Researcher: This site mixes oily side chains with polar and charged ones, so a binder must bury the former without leaving the latter stripped of water and partners. The target is a DUF1307 domain-containing protein from Copranaerobaculum intestinale, and the binder is an 84-residue miniprotein.

Target sequence: MKKLFVLAMGALLLSGCGGGDKSVTCKMDLNGMSAAAELKYDSDKKITGMKLTSELTVPDAIMDDQTQLKKFKKSLEASNKKFETKGVVSKTELKESEKKASLVITVDKEAITKDGADEVGFYYTKDVKKAVKEYKNNGFTCGDVK

Starting binder: MKNILYKLLKMAFDFMDEKIDLYEEIKAEVDKIGDREKARDFVAAQIKEVDDDDKFLLYLMLYYAFGFSDEEIEELRKKVDENS

Folding the sequences together gives this model.
Amino acid sequence: MKKLFVLAMGALLLSGCGGGDKSVTCKMDLNGMSAAAELKYDSDKKITGMKLTSELTVPDAIMDDQTQLKKFKKSLEASNKKFETKGVVSKTELKESEKKASLVITVDKEAITKDGADEVGFYYTKDVKKAVKEYKNNGFTCGDVK
Amino acid sequence: MKNILYKLLKMAFDFMDEKIDLYEEIKAEVDKIGDREKARDFVAAQIKEVDDDDKFLLYLMLYYAFGFSDEEIEELRKKVDENS
Repeated sequence: MKKLFVLAMGALLLSGCGGGDKSVTCKMDLNGMSAAAELKYDSDKKITGMKLTSELTVPDAIMDDQTQLKKFKKSLEASNKKFETKGVVSKTELKESEKKASLVITVDKEAITKDGADEVGFYYTKDVKKAVKEYKNNGFTCGDVK
Repeated sequence: MKNILYKLLKMAFDFMDEKIDLYEEIKAEVDKIGDREKARDFVAAQIKEVDDDDKFLLYLMLYYAFGFSDEEIEELRKKVDENS
């Protein structure tokens, strides 16, 4: 069997890949707080969606104080309401037994402006390569844009 | 952005946006003081002056931004709780 035939079969397999629904993830973990930003982009390298996931361990000073815990829970709920419009959805969770709080923010295409996702306030460009550069400049580790 | 931890807290939990001035004031004074024991005494005094309803934000700042352990924060909390 000649190697030329195997190369032609490999090229056929590559032609089966769809375009326009790729993603890249930027992550940071600092002092037990973690964040991940998943950036979805089309074949023109324009961001079409974003998902931010973050989690932190809640200090004992909050967990062991009924007044502070109540206020912390209210702050988590307010985060949901702040982003509850125009293609931005947020969801918070407090797992009291684990002392873990999480926030998930999803930004759809309509909320991502010409120069970025202004409603979430942390970058200004729709170009996924520029956005990844900005995340790296802010201490995130990112995958490849392809 | 130089304060990645602050940006992460803001992005994640939006609570730092309401207290960014408090964080910046405390951070600036701690840096100016330099001495660890004197900086701790300054931070303890700020805990007494912050509204009870907002102390959870200060505890998060102490824990994540200033690197205080749970034991160190407990010590600060006990000093503030002299009214109880």

Modeller: All structures and binding effects here are computed, and none has been checked by experiment. Each step makes swaps in the binder and is compared with the parent sequence, the best design so far.

Researcher: What does K32→R do? K32, in helix 2, has no steady target contact.

Modeller: Predicted binding is essentially unchanged. Arginine keeps the charge and likewise finds no partner, so K32 stays.

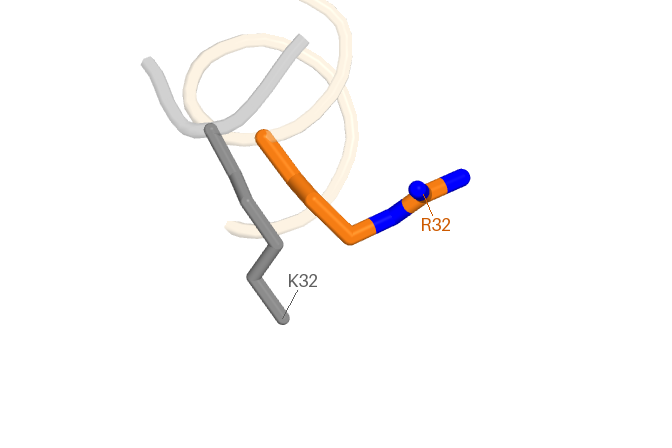
K32→R, with the old side chain gray and the new one orange; target residues, blue in the close-ups, are too distant to appear here. In every panel, a dashed line is a polar contact in that particular model; the description keeps to bonds found in a majority of the models.

Researcher: And L9→I + F56→K? L9, in helix 1, touches target M33, while F56, in helix 4, nestles among target I62, Q68, K71, F72 and S75.

Modeller: Predicted affinity falls, and the binder sits differently. I9 only grazes target L30, and K56 target Q68. Replacing a well-packed ring with a charge is a plausible cost, though either swap could contribute. Neither is kept.

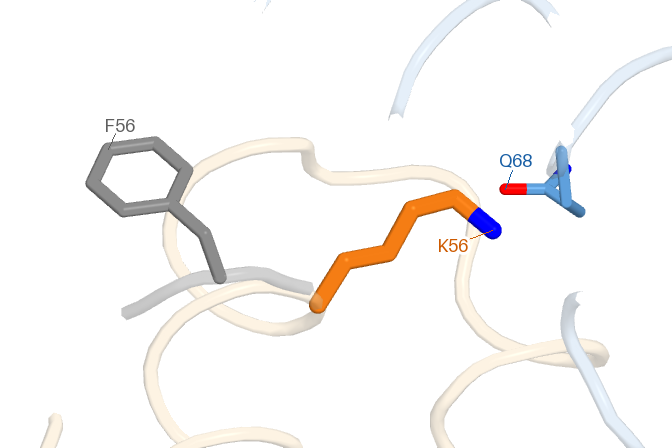
F56→K beside target Q68, with the old binder laid onto the new pose.

Researcher: What about D53→M + D70→P? Loop residue D53 forms a salt bridge with target K71, and D70, in helix 5, hydrogen-bonds to the backbone of target D60.

Modeller: Predicted binding is greatly reduced, and both are dropped. No reliable pose emerges to show new contacts. Methionine cannot form the salt bridge and proline may disturb the helix, so both are suspects.

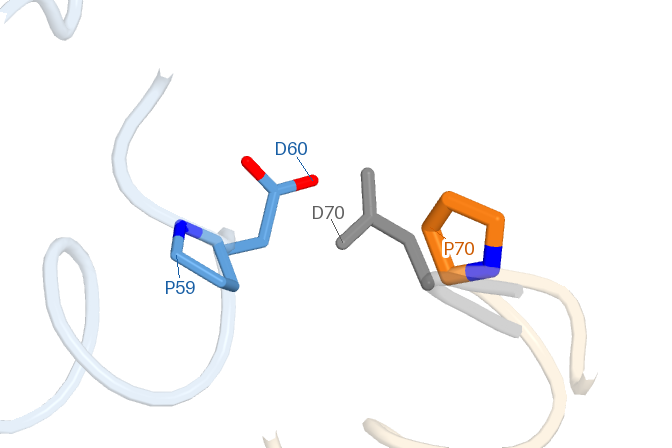
D70→P near target P59 and D60, overlaid on the parent's pose.

Researcher: How does F13→Y + D53→Y fare? Loop residue F13 lies against target L56, L76, A101 and S102, and D53 pairs with target K71.

Modeller: Predicted affinity falls sharply, leaving the parent sequence in place. The binder's position is uncertain. Losing the charge pair may matter, as may bringing a hydroxyl into mostly oily surroundings.

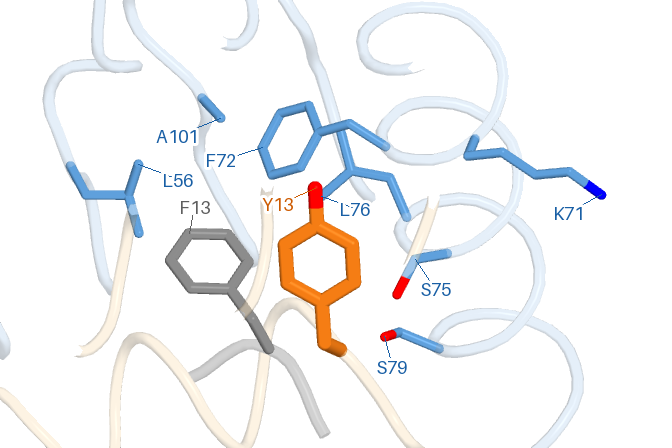
F13→Y on the parent's pose, near target L56, F72, L76, S79 and A101.

Researcher: Take K7→M + Y64→I. K7, in helix 1, brushes target N138. Y64, in helix 4, covers target N31, G32, M33 and L56 and hydrogen-bonds to the backbone of target T57.

Modeller: Predicted binding is reduced, so neither carries forward. In an altered pose, M7 meets target V120, while I64 retains only target L56. Isoleucine probably lacks the ring's reach, and its side chain cannot hydrogen-bond, although its effect is not isolated.

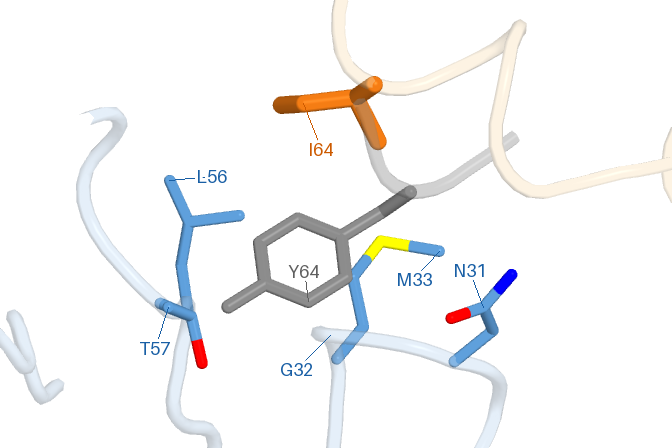
Y64→I with target N31, G32, M33, L56 and T57.

Researcher: What of F56→Y alone, where the ring rests among target I62, Q68, K71, F72 and S75?

Modeller: Predicted affinity holds about level. Tyrosine keeps those neighbours except S75, along with the backbone hydrogen bond to target Q68. The hydroxyl seems to add little, and F56 remains.

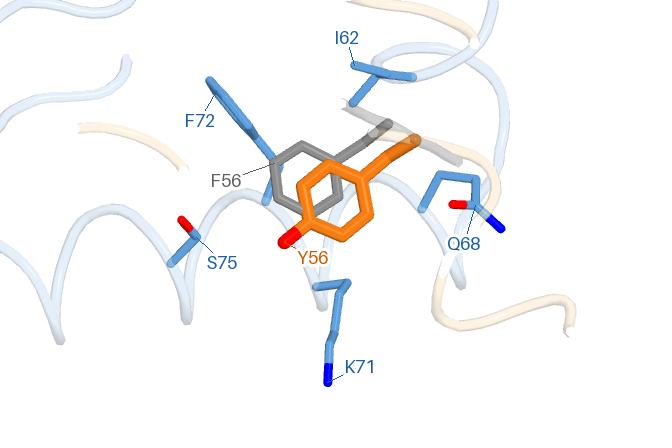
F56→Y among target I62, Q68, K71, F72 and S75.

Researcher: And L9→I + D54→Q? L9 touches target M33, while loop residue D54 has no lasting target contact.

Modeller: Predicted affinity falls steeply, and the pair is discarded. There is no dependable pose, and the old contacts do not explain so large a loss. Both variants containing I9 fare worse, but each carries another swap.

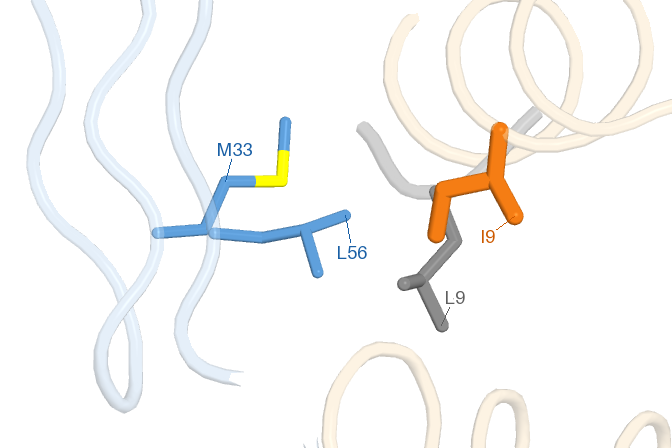
L9→I near target M33 and L56.

Researcher: What happens with D53→N + Y59→L? D53 has its bridge to target K71, and Y59, in helix 4, leans on target A61, I62 and Q68.

Modeller: Predicted binding is much reduced, so the parent sequence stands. The variant cannot be placed with confidence. Every replacement of D53 accompanies a large loss, even this similarly shaped amide, which suggests that the charge matters, though it is never changed alone.

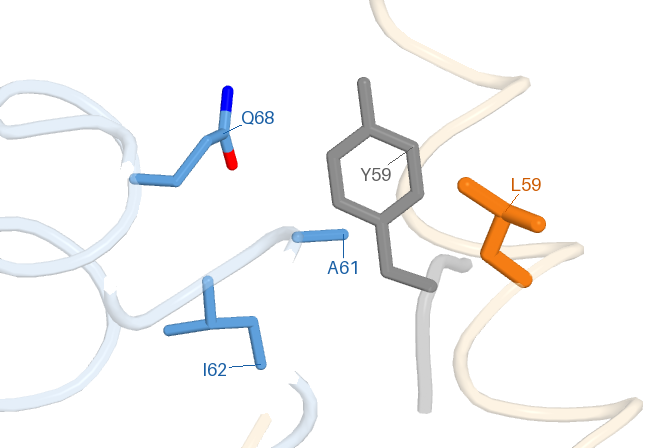
Y59→L beside target A61, I62 and Q68.

Researcher: Consider D52→E + Y64→E. Loop residue D52 makes a backbone hydrogen bond to target Q68, and Y64 covers the patch around target M33.

Modeller: Predicted affinity falls a long way, and neither swap survives. No trustworthy pose is available. A carboxylate at binder position 64 would probably be costly to bury against that uncharged patch, but E52 may share the blame.

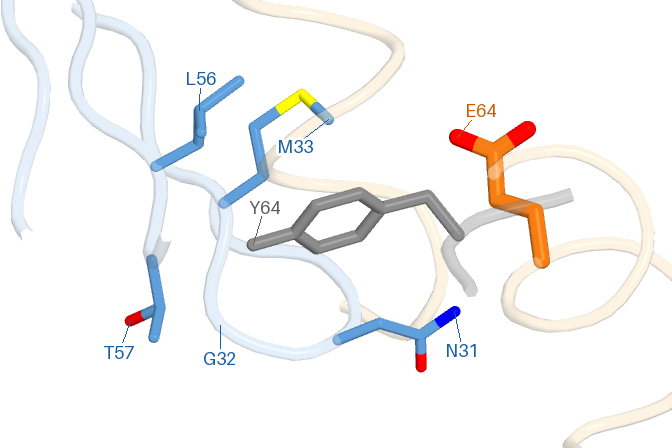
Y64→E on the parent's pose, with target N31, G32, M33, L56 and T57.

Researcher: How about K7→N + D14→T? K7 skims target N138, and loop residue D14 forms a salt bridge with target K82.

Modeller: Predicted binding is reduced, and both are set aside. N7 hydrogen-bonds to the backbone of target G121. T14 still touches target K82 and makes a backbone hydrogen bond to it, but these additions may not repay the lost salt bridge.

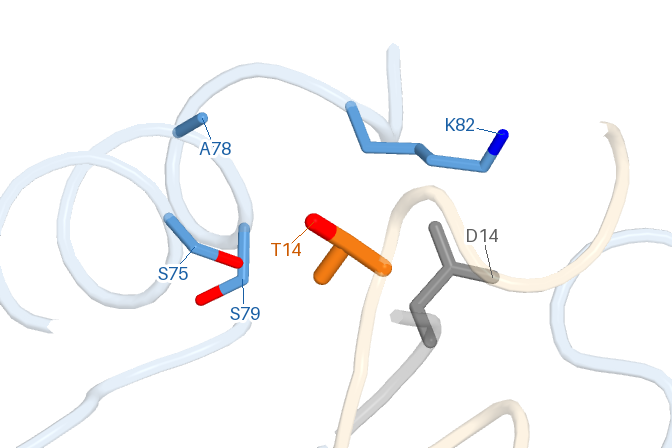
D14→T near target S75, A78, S79 and K82.

Researcher: What follows from F56→W + Y59→F? Both original rings touch target I62 and Q68, among other residues.

Modeller: Predicted binding is about the same, so the parent sequence is retained. W56 preserves the contacts of F56, while F59 holds target A61 and I62 but loses Q68. Both positions appear to accept different aromatic rings.

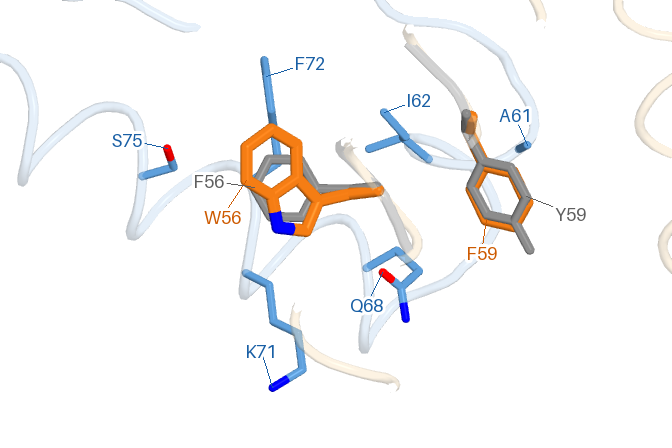
F56→W + Y59→F with target A61, I62, Q68, K71, F72 and S75.

Researcher: And F13→N + R77→N? F13 contacts target L56, L76, A101 and S102, and R77, in helix 5, rests on target A61.

Modeller: There is little change in predicted affinity, and neither is adopted. N13 only brushes target S75 and S79, and N77 target A61. Binder M11, however, gains contacts with target S79 and L103, so helix 1 may compensate for the missing ring.

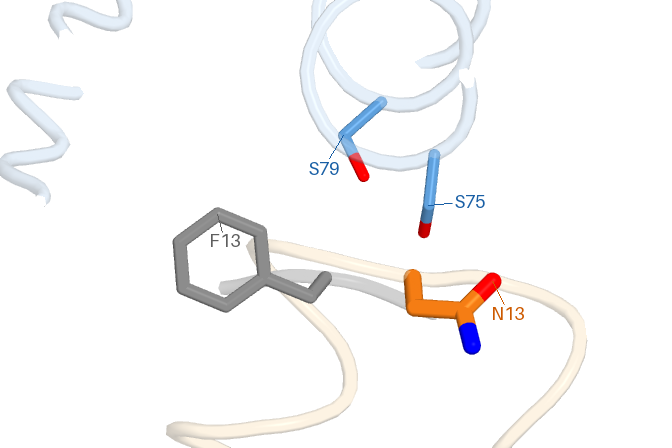
F13→N near target S75 and S79, with the old binder laid onto the new pose.

Researcher: What does E74→K do? E74, in helix 5, has no steady partner on the target.

Modeller: Predicted affinity rises, and K74 enters the parent sequence. It has no steady contact either, but the pose shifts: binder K7 and L8 reach target G121 and F122, while binder F13 leaves target L56 and L76. The contacts offer no clear explanation. Reversing the charge may suit the acidic stretch around target D60 from a distance.

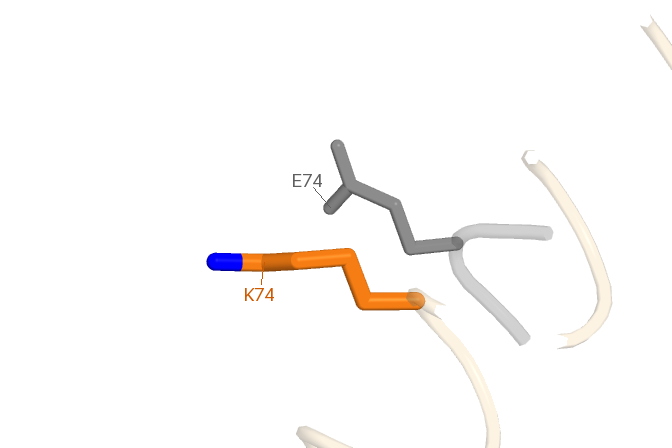
E74→K, with no target residue close enough to draw.

Researcher: What about M11→L + A12→W, in helix 1? M11 now lies against target F83, L103, I105 and F122. A12 scarcely reaches target L56, F72, S75, L76 and S79.

Modeller: Predicted binding is improved, and both carry forward. The pose shifts, and L11 touches target L52. W12 spreads across target S54, E55, L56, L76, A101, S102 and L103, hydrogen-bonding to S54. The indole probably fills space that alanine leaves empty while satisfying its ring NH, though the credit belongs to the pair.

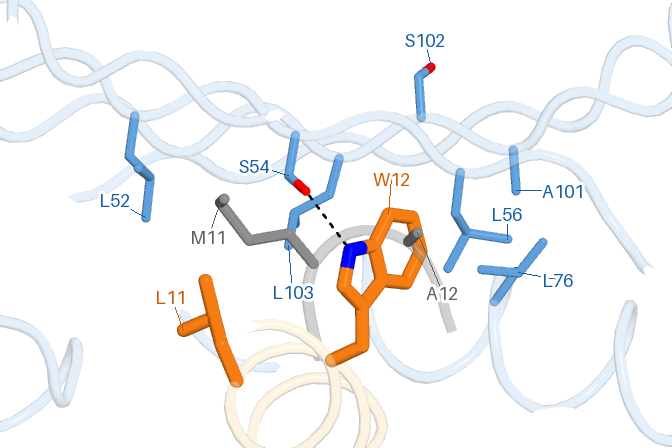
M11→L + A12→W with target L52, S54, L56, L76 and L103, the old binder laid onto the new pose.

Researcher: And L5→I? L5, in helix 1, sits against target L30 and M33.

Modeller: Predicted binding is effectively unchanged, so L5 stays. Isoleucine keeps target L30 and loses M33, suggesting some slack at this position.

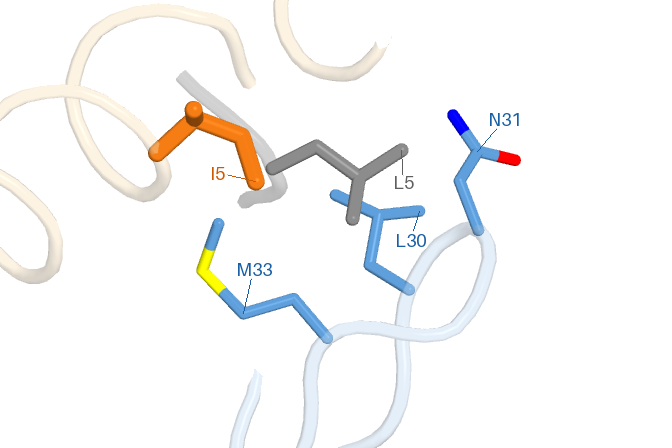
L5→I beside target L30, N31 and M33.

Researcher: How does Y64→H compare? Y64 still covers target N31, G32, M33 and L56 and bonds to the backbone of target T57.

Modeller: Predicted affinity is roughly level, and tyrosine is retained. Histidine covers much the same patch and hydrogen-bonds to the backbones of target N31 and T57. Unlike isoleucine or glutamate, it offers a flat ring with a hydrogen-bond donor, which may be what this spot needs.

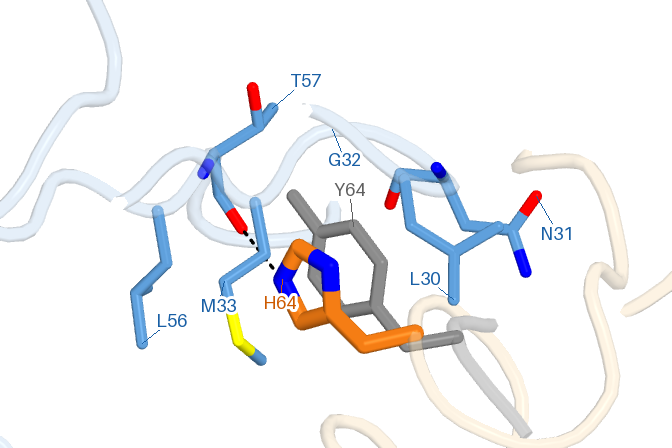
Y64→H with target L30, N31, G32, M33, L56 and T57.

Researcher: Take D70→N + R77→K. D70 bonds to the backbone of target D60, with the two acids close together. R77 now forms a salt bridge with target D65.

Modeller: Predicted affinity rises, and both join the parent sequence. N70 keeps the backbone bond and adds a hydrogen bond to the side chain of target D60. K77 preserves the bridge and nestles against target A61 and D65. Relief of charge repulsion is a likely reason, though lysine may contribute.

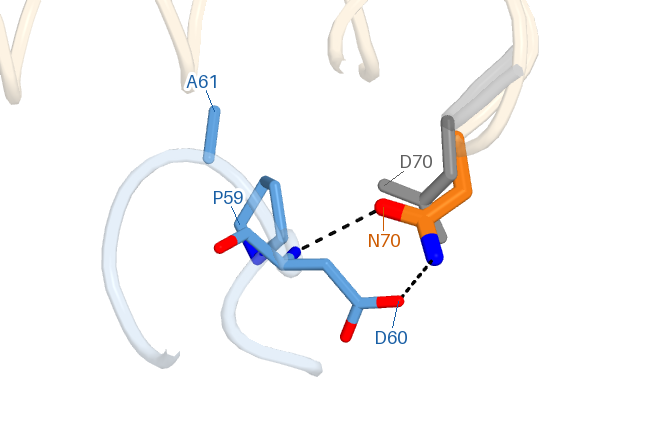
D70→N beside target P59, D60 and A61.

Researcher: What about I4→V + L5→I? I4, in helix 1, contacts target M28, F122, N138 and F140, and L5 touches target L30 and M33.

Modeller: Predicted binding is nearly unchanged, and neither is kept. V4 retains target M28 and N138, and I5 only target L30. This end of the helix apparently tolerates lighter packing.

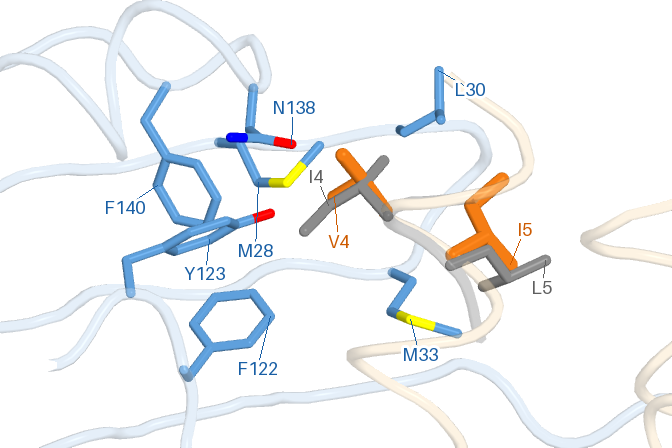
I4→V + L5→I with target M28, L30, M33, F122, N138 and F140.

Researcher: Which design comes out best overall?

Modeller: The one carrying M11→L + A12→W + D70→N + E74→K + R77→K. Its predicted binding is greatly improved over the start, and its interface is modelled with confidence. Here binder K74 does form a salt bridge with target D60, while binder D14 touches target K82 without one.

Final binder: MKNILYKLLKLWFDFMDEKIDLYEEIKAEVDKIGDREKARDFVAAQIKEVDDDDKFLLYLMLYYAFGFSNEEIKELKKKVDENS

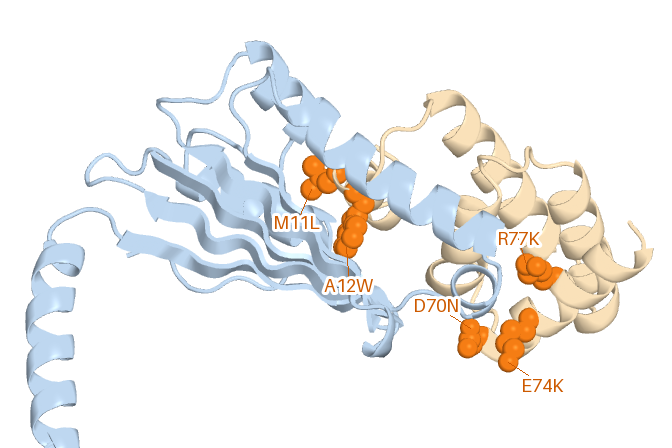
The whole final complex, with the target pale blue, the binder pale orange and side chains that differ from the start as orange spheres.

Researcher: So what does this target want from a binder?

Modeller: The predictions favor two largely hydrophobic helix faces with complementary charges alongside. On binder helix 1, that means aliphatic residues at 4, 5, 8 and 9 over target M28, L30 and M33. It also means leucine at 11 together with tryptophan at 12, whose ring lies among target L56, L76 and L103 and bonds to target S54.

On binder helix 4, they favor aromatic rings at 56 and 59 around target I62, with binder L60 and Y63 covering target P59. Binder position 64 suits tyrosine or histidine, which can bond to the backbone of target T57. Beyond these faces, they favor an acid at binder position 53 facing target K71, a neutral amide at 70, and positive charges at 74 and 77 facing target D60 and D65.

The binder changes to avoid, all inferred from paired swaps, are lysine at 56, isoleucine or glutamate at 64, proline at 70 and removal of the acid at 53. Isoleucine at 9, leucine at 59 and threonine at 14 also deserve caution. Exchanging similar rings at 56, 59 or 64 leaves predicted affinity about level, whereas the gains accompany filling unused space and matching the target's charge.